Fitting a nanobody to a Streptomyces DUF6233 protein

How does a binder hold a surface that is partly greasy, partly charged and partly bare backbone? That is the problem posed by our target, a DUF6233 domain-containing protein from Streptomyces. Its site sets aliphatic side chains beside a glutamate and a polar, serine-rich loop. Covering nonpolar atoms is generally favorable, but a polar group that loses its water needs a new partner.

The target sequence is: MLEIHAQEQARRERARAEMAFKIQPQRSSSTALLHRGGCSTYPDQVGLISREGAMVALAEPGIEPCEVCRPQTGLLG

We start from this nanobody: DVQLVESGGGLVQPGGSLRLSCAASGFTSSIYTMGWFRQAPGKEREFIGAISLRFDATYYAVSEKGRFTISRDNSKNTLYLQMNSLRPEDTAVYYCAASRRLLPNIYDPEEYDYWGQGTLVTVSS

Every structure and outcome here is computed, so a ranking reflects a model's assessment of the interface rather than measured binding. Residues are numbered sequentially along each chain, not by an antibody scheme.

At the start, the binder's CDR2 lays Phe55 against target Ile23, Val56, Ala57 and Ile63, while CDR3 reaches from target Glu60 across to the loop around Pro25 and Arg27. Each mutant is made from, and compared with, the best design so far, which we call the template.

Mutant 1. We begin in CDR3 with Leu103 to Met, where the leucine rests on target Ile23, Ala32 and Ile63. Predicted affinity rises, and this becomes the template. Methionine keeps those partners and adds Pro25, perhaps because its unbranched chain follows the surface more easily. Elsewhere, binder Asn105 and Tyr107 gain contacts with target Gln26, and binder Glu111 hydrogen-bonds to Ser30, though binder Arg54 loses its salt bridge to Glu60.

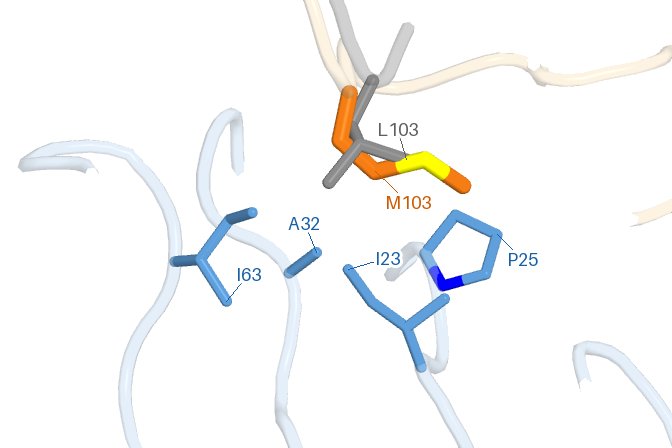
Leu103 to Met, with the old side chain in gray, the new one in orange, and target Ile23, Pro25, Ala32 and Ile63 in blue. Only one of the repeated predictions is pictured each time, with dashes for its possible hydrogen bonds; a bond that most other predictions lack is treated as absent in the text.

Mutant 2. Tyr59 to Leu changes a CDR2 residue that hydrogen-bonds to the backbone of target Ile23 and lies against Pro25, Val46 and Gly47. The mutant ranks far lower, and the model cannot place it reliably. Leucine has neither the ring nor the hydroxyl, and either loss could matter.

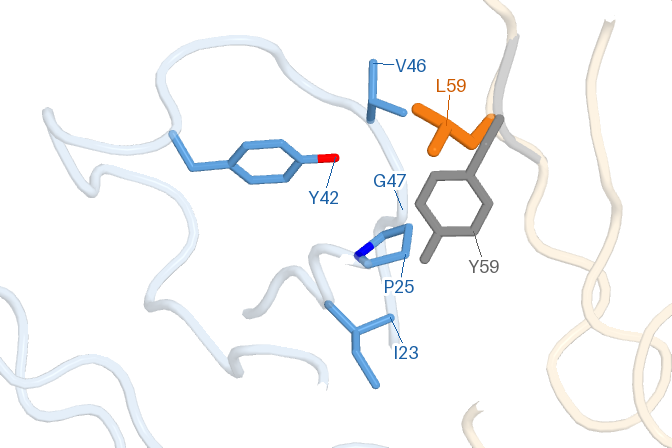
Tyr59 to Leu, overlaid on the template's pose, near target Ile23, Pro25, Val46 and Gly47.

Mutant 3. Next is Asn105 to Leu in CDR3. The asparagine hydrogen-bonds to the backbone of target Gln26, Arg27 and Ser29. Predicted affinity falls sharply. No dependable pose emerges, but a hydrocarbon side chain would plausibly leave this loop's peptide groups without a partner.

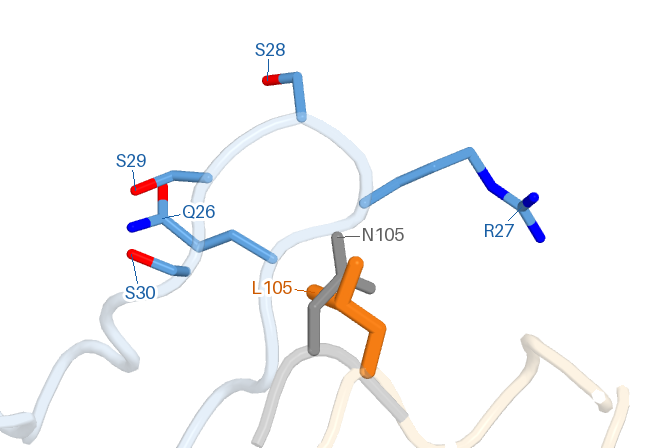
Asn105 to Leu beside the target loop from Gln26 to Ser30.

Mutant 4. Here Tyr59 to Phe comes with Arg101 to Tyr. Tyr59 bonds to the target's Ile23 backbone, while Arg101 in CDR3 only grazes Ser30. The pair ranks far below the template, with no trustworthy placement. The missing hydroxyl at 59 is a reasonable suspect, but we cannot separate the two mutations.

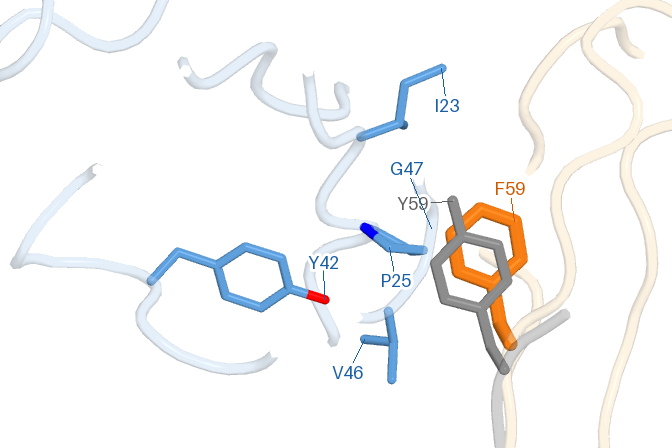
Tyr59 to Phe among target Ile23, Pro25, Tyr42, Val46 and Gly47.

Mutant 5. Ile106 to Tyr puts a ring where CDR3 leans on target Pro25. Predicted affinity falls. Tyrosine still touches Pro25, but binder Tyr107 loses that proline, and binder Phe55 loses Ile49 and Gly53. The larger residue may shift the binder, at a cost that regained polar contacts with target Glu60 and Gly47 do not repay.

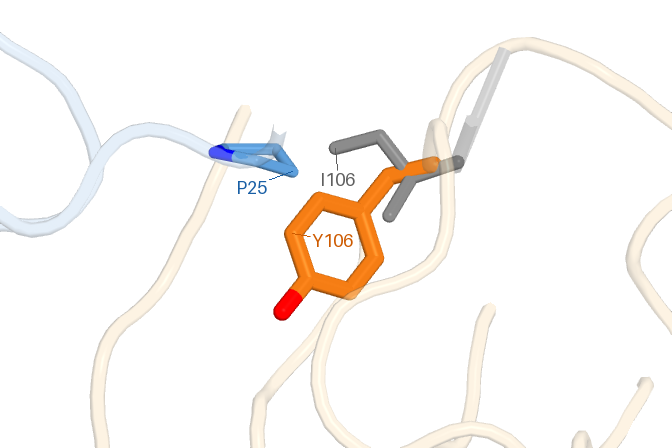
Ile106 to Tyr at target Pro25, with the template overlaid on the mutant's pose.

Mutant 6. Two CDR3 mutations come together, Leu102 to Arg and Pro104 to Phe. The leucine lies against target Glu60, and the proline brushes Pro25. The ranking is essentially unchanged, so the template stays. Arg102 forms a salt bridge with Glu60 and a hydrogen bond to the target's Pro61 backbone, while Phe104 hardly engages. Other contacts come and go, and the new polar bonds may only offset the cost of shedding water.

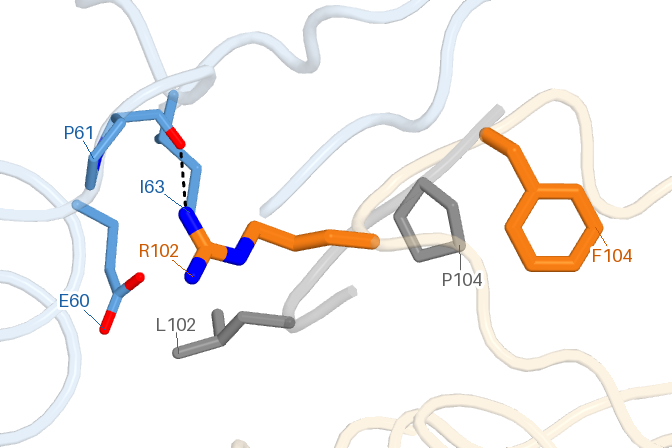
Leu102 to Arg and Pro104 to Phe, with target Glu60, Pro61 and Ile63.

Mutant 7. Met103 to Phe alters the residue covering target Ile23, Pro25, Ala32 and Ile63. This mutant ranks lower. Its pose is uncertain, so we can only suppose that a broad, rigid ring fits this patch less well than an aliphatic chain.

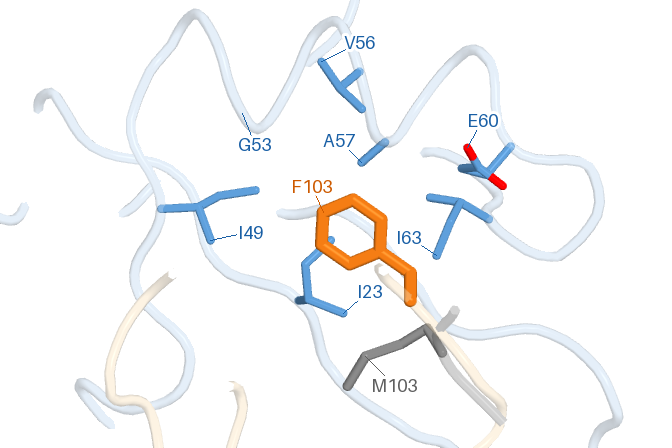
Met103 to Phe, with target residues including Ile23, Val56, Ala57 and Ile63.

Mutant 8. With Ile106 to Trp, we return to the contact on target Pro25. Predicted affinity drops, and the model finds no convincing arrangement. As with tyrosine, a large aromatic seems a poor substitute for isoleucine's compact shape.

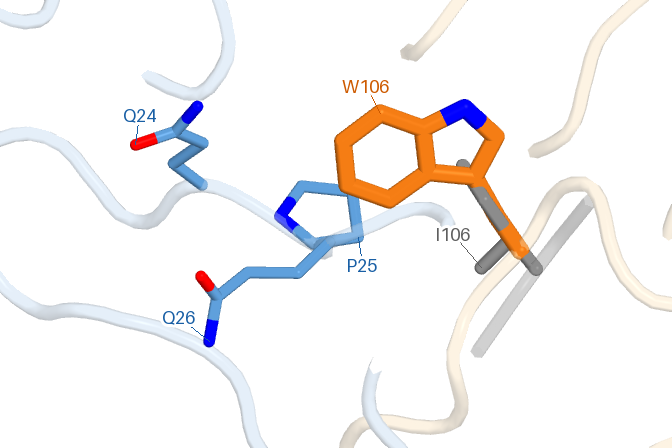
Ile106 to Trp, overlaid on the template's pose, beside target Gln24, Pro25 and Gln26.

Mutant 9. Now we pair Tyr32 to Lys in CDR1 with Glu111 to Ser in CDR3. The tyrosine has no consistent target contact, and the glutamate hydrogen-bonds to target Ser30. The mutant ranks higher, and both mutations enter the template. Neither new residue touches the target steadily here, so the contacts do not explain the gain, and neither mutation can take the credit alone.

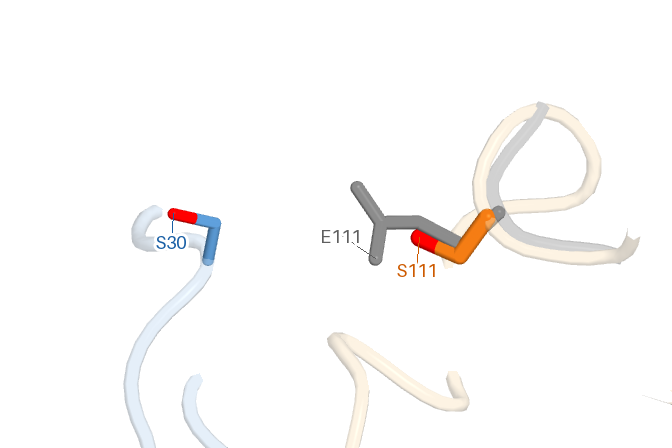
Glu111 to Ser, shown with target Ser30.

Mutant 10. Ile106 to Leu exchanges the residue on target Pro25 for its isomer. Predicted affinity falls. Leucine still meets the proline, but the neighboring binder Asn105 loses its hydrogen bond to the Gln26 backbone. Size alone cannot explain this position; isoleucine's branch near the backbone may help set the shape of CDR3.

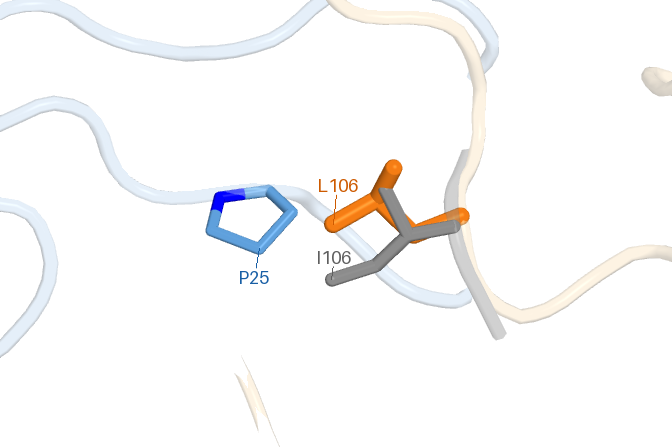
Ile106 to Leu against target Pro25.

Mutant 11. Leu102 to Ala shortens the side chain lying on target Glu60. Predicted affinity rises, and we carry the alanine forward. It only skims the glutamate, which regains its salt bridge with binder Arg54, while binder Phe55 loses Ile49 and Gly53. One reading is that the carboxylate is better off without a greasy neighbor crowding it.

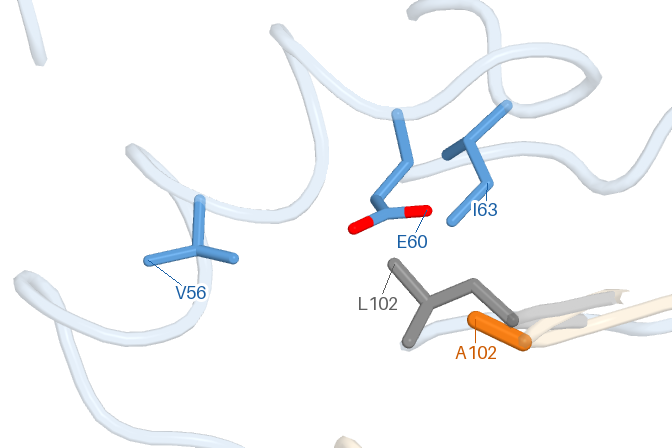
Leu102 to Ala near target Val56, Glu60 and Ile63.

Mutant 12. In CDR2, Ala57 to Leu enlarges a residue that touches only target Gly47. It ranks higher and becomes the template. Leucine keeps Gly47 and reaches Ile23 and Ile49, probably burying nonpolar surface that a methyl group leaves open. Binder Ala102 also settles against Glu60.

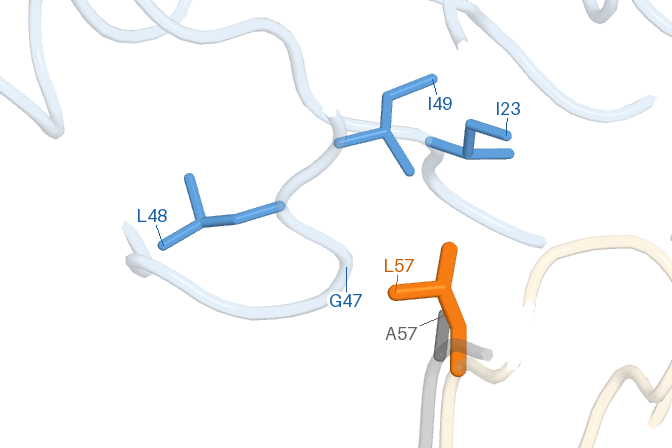
Ala57 to Leu with target Ile23, Gly47, Leu48 and Ile49.

Mutant 13. Asn105 to His changes the residue now bonded to the backbone of target Gln26 and Arg27. Predicted affinity holds about level, and the template keeps asparagine. Histidine preserves those bonds and adds one to Ser29, while binder Met103 slips off Pro25 and Ala32. Set beside the leucine mutant, this suggests that hydrogen bonding is what matters at 105.

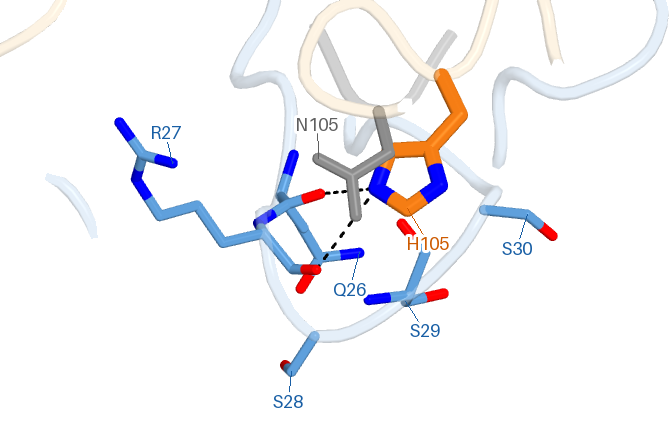
Asn105 to His along target Gln26, Arg27, Ser28, Ser29 and Ser30.

Mutant 14. We combine Arg54 to Leu with Pro104 to Val. The CDR2 arginine pairs with target Glu60, and the proline lightly touches Pro25 and Ser30. The ranking falls steeply. Leu54 now rests on Glu60 and Val104 on Gly62, while binder Met103 loses Pro25, Ala32 and Ile63. Removing the proline may reshape CDR3, though the lost charge could contribute too.

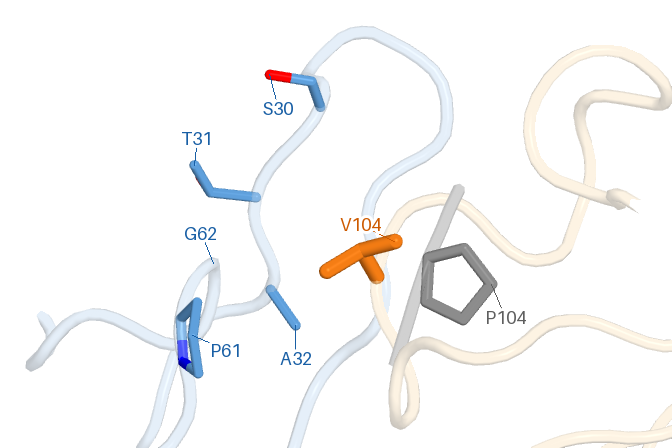
Pro104 to Val, with target Ser30, Ala32, Pro61 and Gly62.

Mutant 15. Tyr59 to Ile revisits the residue that bonds to target Ile23 and covers Pro25, Val46 and Gly47. There is a large fall in predicted affinity. Isoleucine retains Pro25 and Val46 but gives up Gly47 and the hydrogen bond, and binder Leu57 loses Ile23 and Ile49. The tyrosine appears to support its neighbor's packing as well as its own.

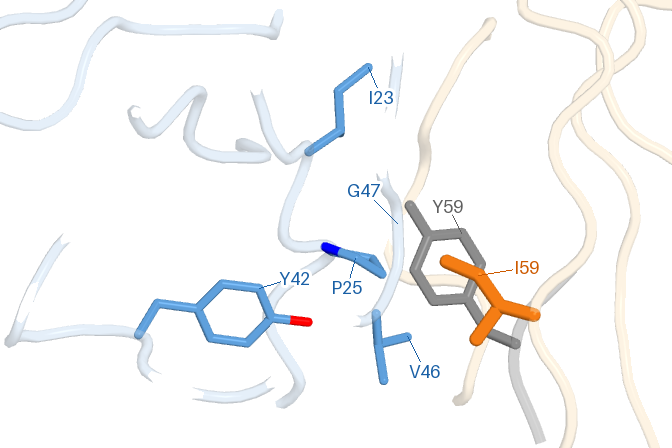
Tyr59 to Ile, facing target Ile23, Pro25, Val46 and Gly47.

Mutant 16. Arg54 to Ile accompanies Met103 to Val. The arginine bridges to target Glu60, and the methionine spans Ile23, Pro25, Ala32 and Ile63. The mutant ranks about even with the template, which we keep. Valine retains all of methionine's partners, whereas Ile54 just brushes Val56. The salt bridge therefore looks dispensable, unless the two mutations offset each other.

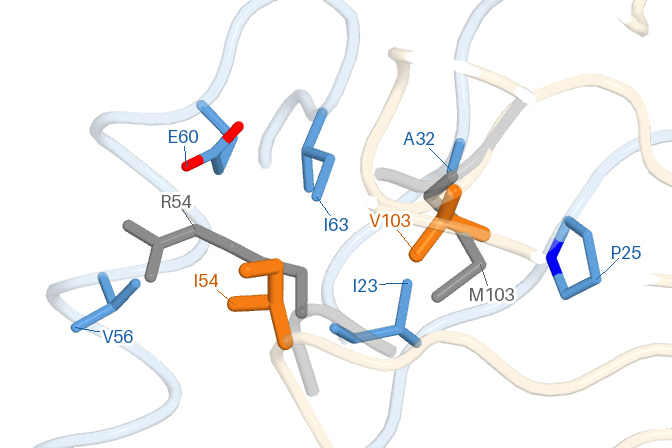
Arg54 to Ile and Met103 to Val, with target Ile23, Pro25, Ala32, Val56, Glu60 and Ile63.

Mutant 17. Arg54 to Met and Tyr59 to Met replace the partners of target Glu60 and the Ile23 backbone, respectively. The result ranks far lower. Met54 lies on Val56 and Glu60, Met59 keeps only Pro25, and binder Leu57 loses Ile23, although Phe55 gains Ile49. Given the other mutants at 59, losing tyrosine is the likelier cause, but this pair does not isolate it.

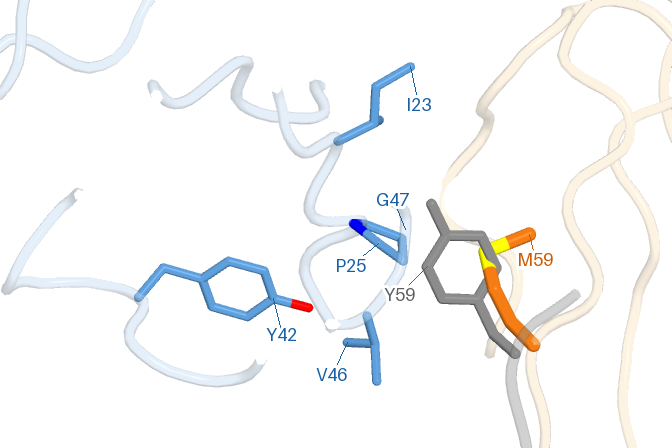
Tyr59 to Met near target Ile23, Pro25, Tyr42, Val46 and Gly47.

The best design overall is mutant 12, which carries Tyr32 to Lys, Ala57 to Leu, Leu102 to Ala, Leu103 to Met and Glu111 to Ser. Its sequence is: DVQLVESGGGLVQPGGSLRLSCAASGFTSSIKTMGWFRQAPGKEREFIGAISLRFDLTYYAVSEKGRFTISRDNSKNTLYLQMNSLRPEDTAVYYCAASRRAMPNIYDPESYDYWGQGTLVTVSS

It ranks far above the starting nanobody, and its interface is predicted with confidence. In this complex, binder Lys32 joins Arg54 in pairing with target Glu60, a contact that is not steady when the lysine first appears.

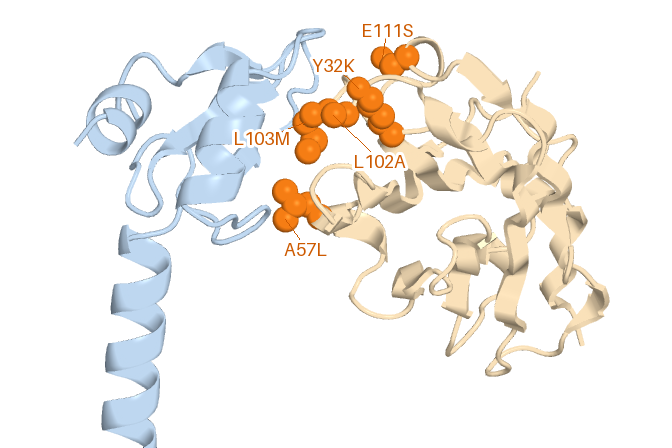
The final complex, with the target in pale blue, the binder in pale orange and the side chains that differ from the start as orange spheres.

So what does this target want from a binder? The predictions favor nonpolar cover around target Ile23, supplied by binder Phe55, a leucine at 57 and a nonaromatic side chain at 103, where methionine serves and valine may too. They also favor partners for the target's backbone: tyrosine at binder position 59, and asparagine or histidine at 105. Isoleucine is preferred at 106, against target Pro25, with Tyr107 alongside. Near target Glu60, alanine at 102 is favored over leucine, and extra salt bridges bring no assured gain.

The predictions argue most strongly against replacing Tyr59 or putting a hydrocarbon at 105. They also disfavor aromatic rings at 103 and 106, and even leucine at 106, so shape appears to count here as much as hydrophobicity.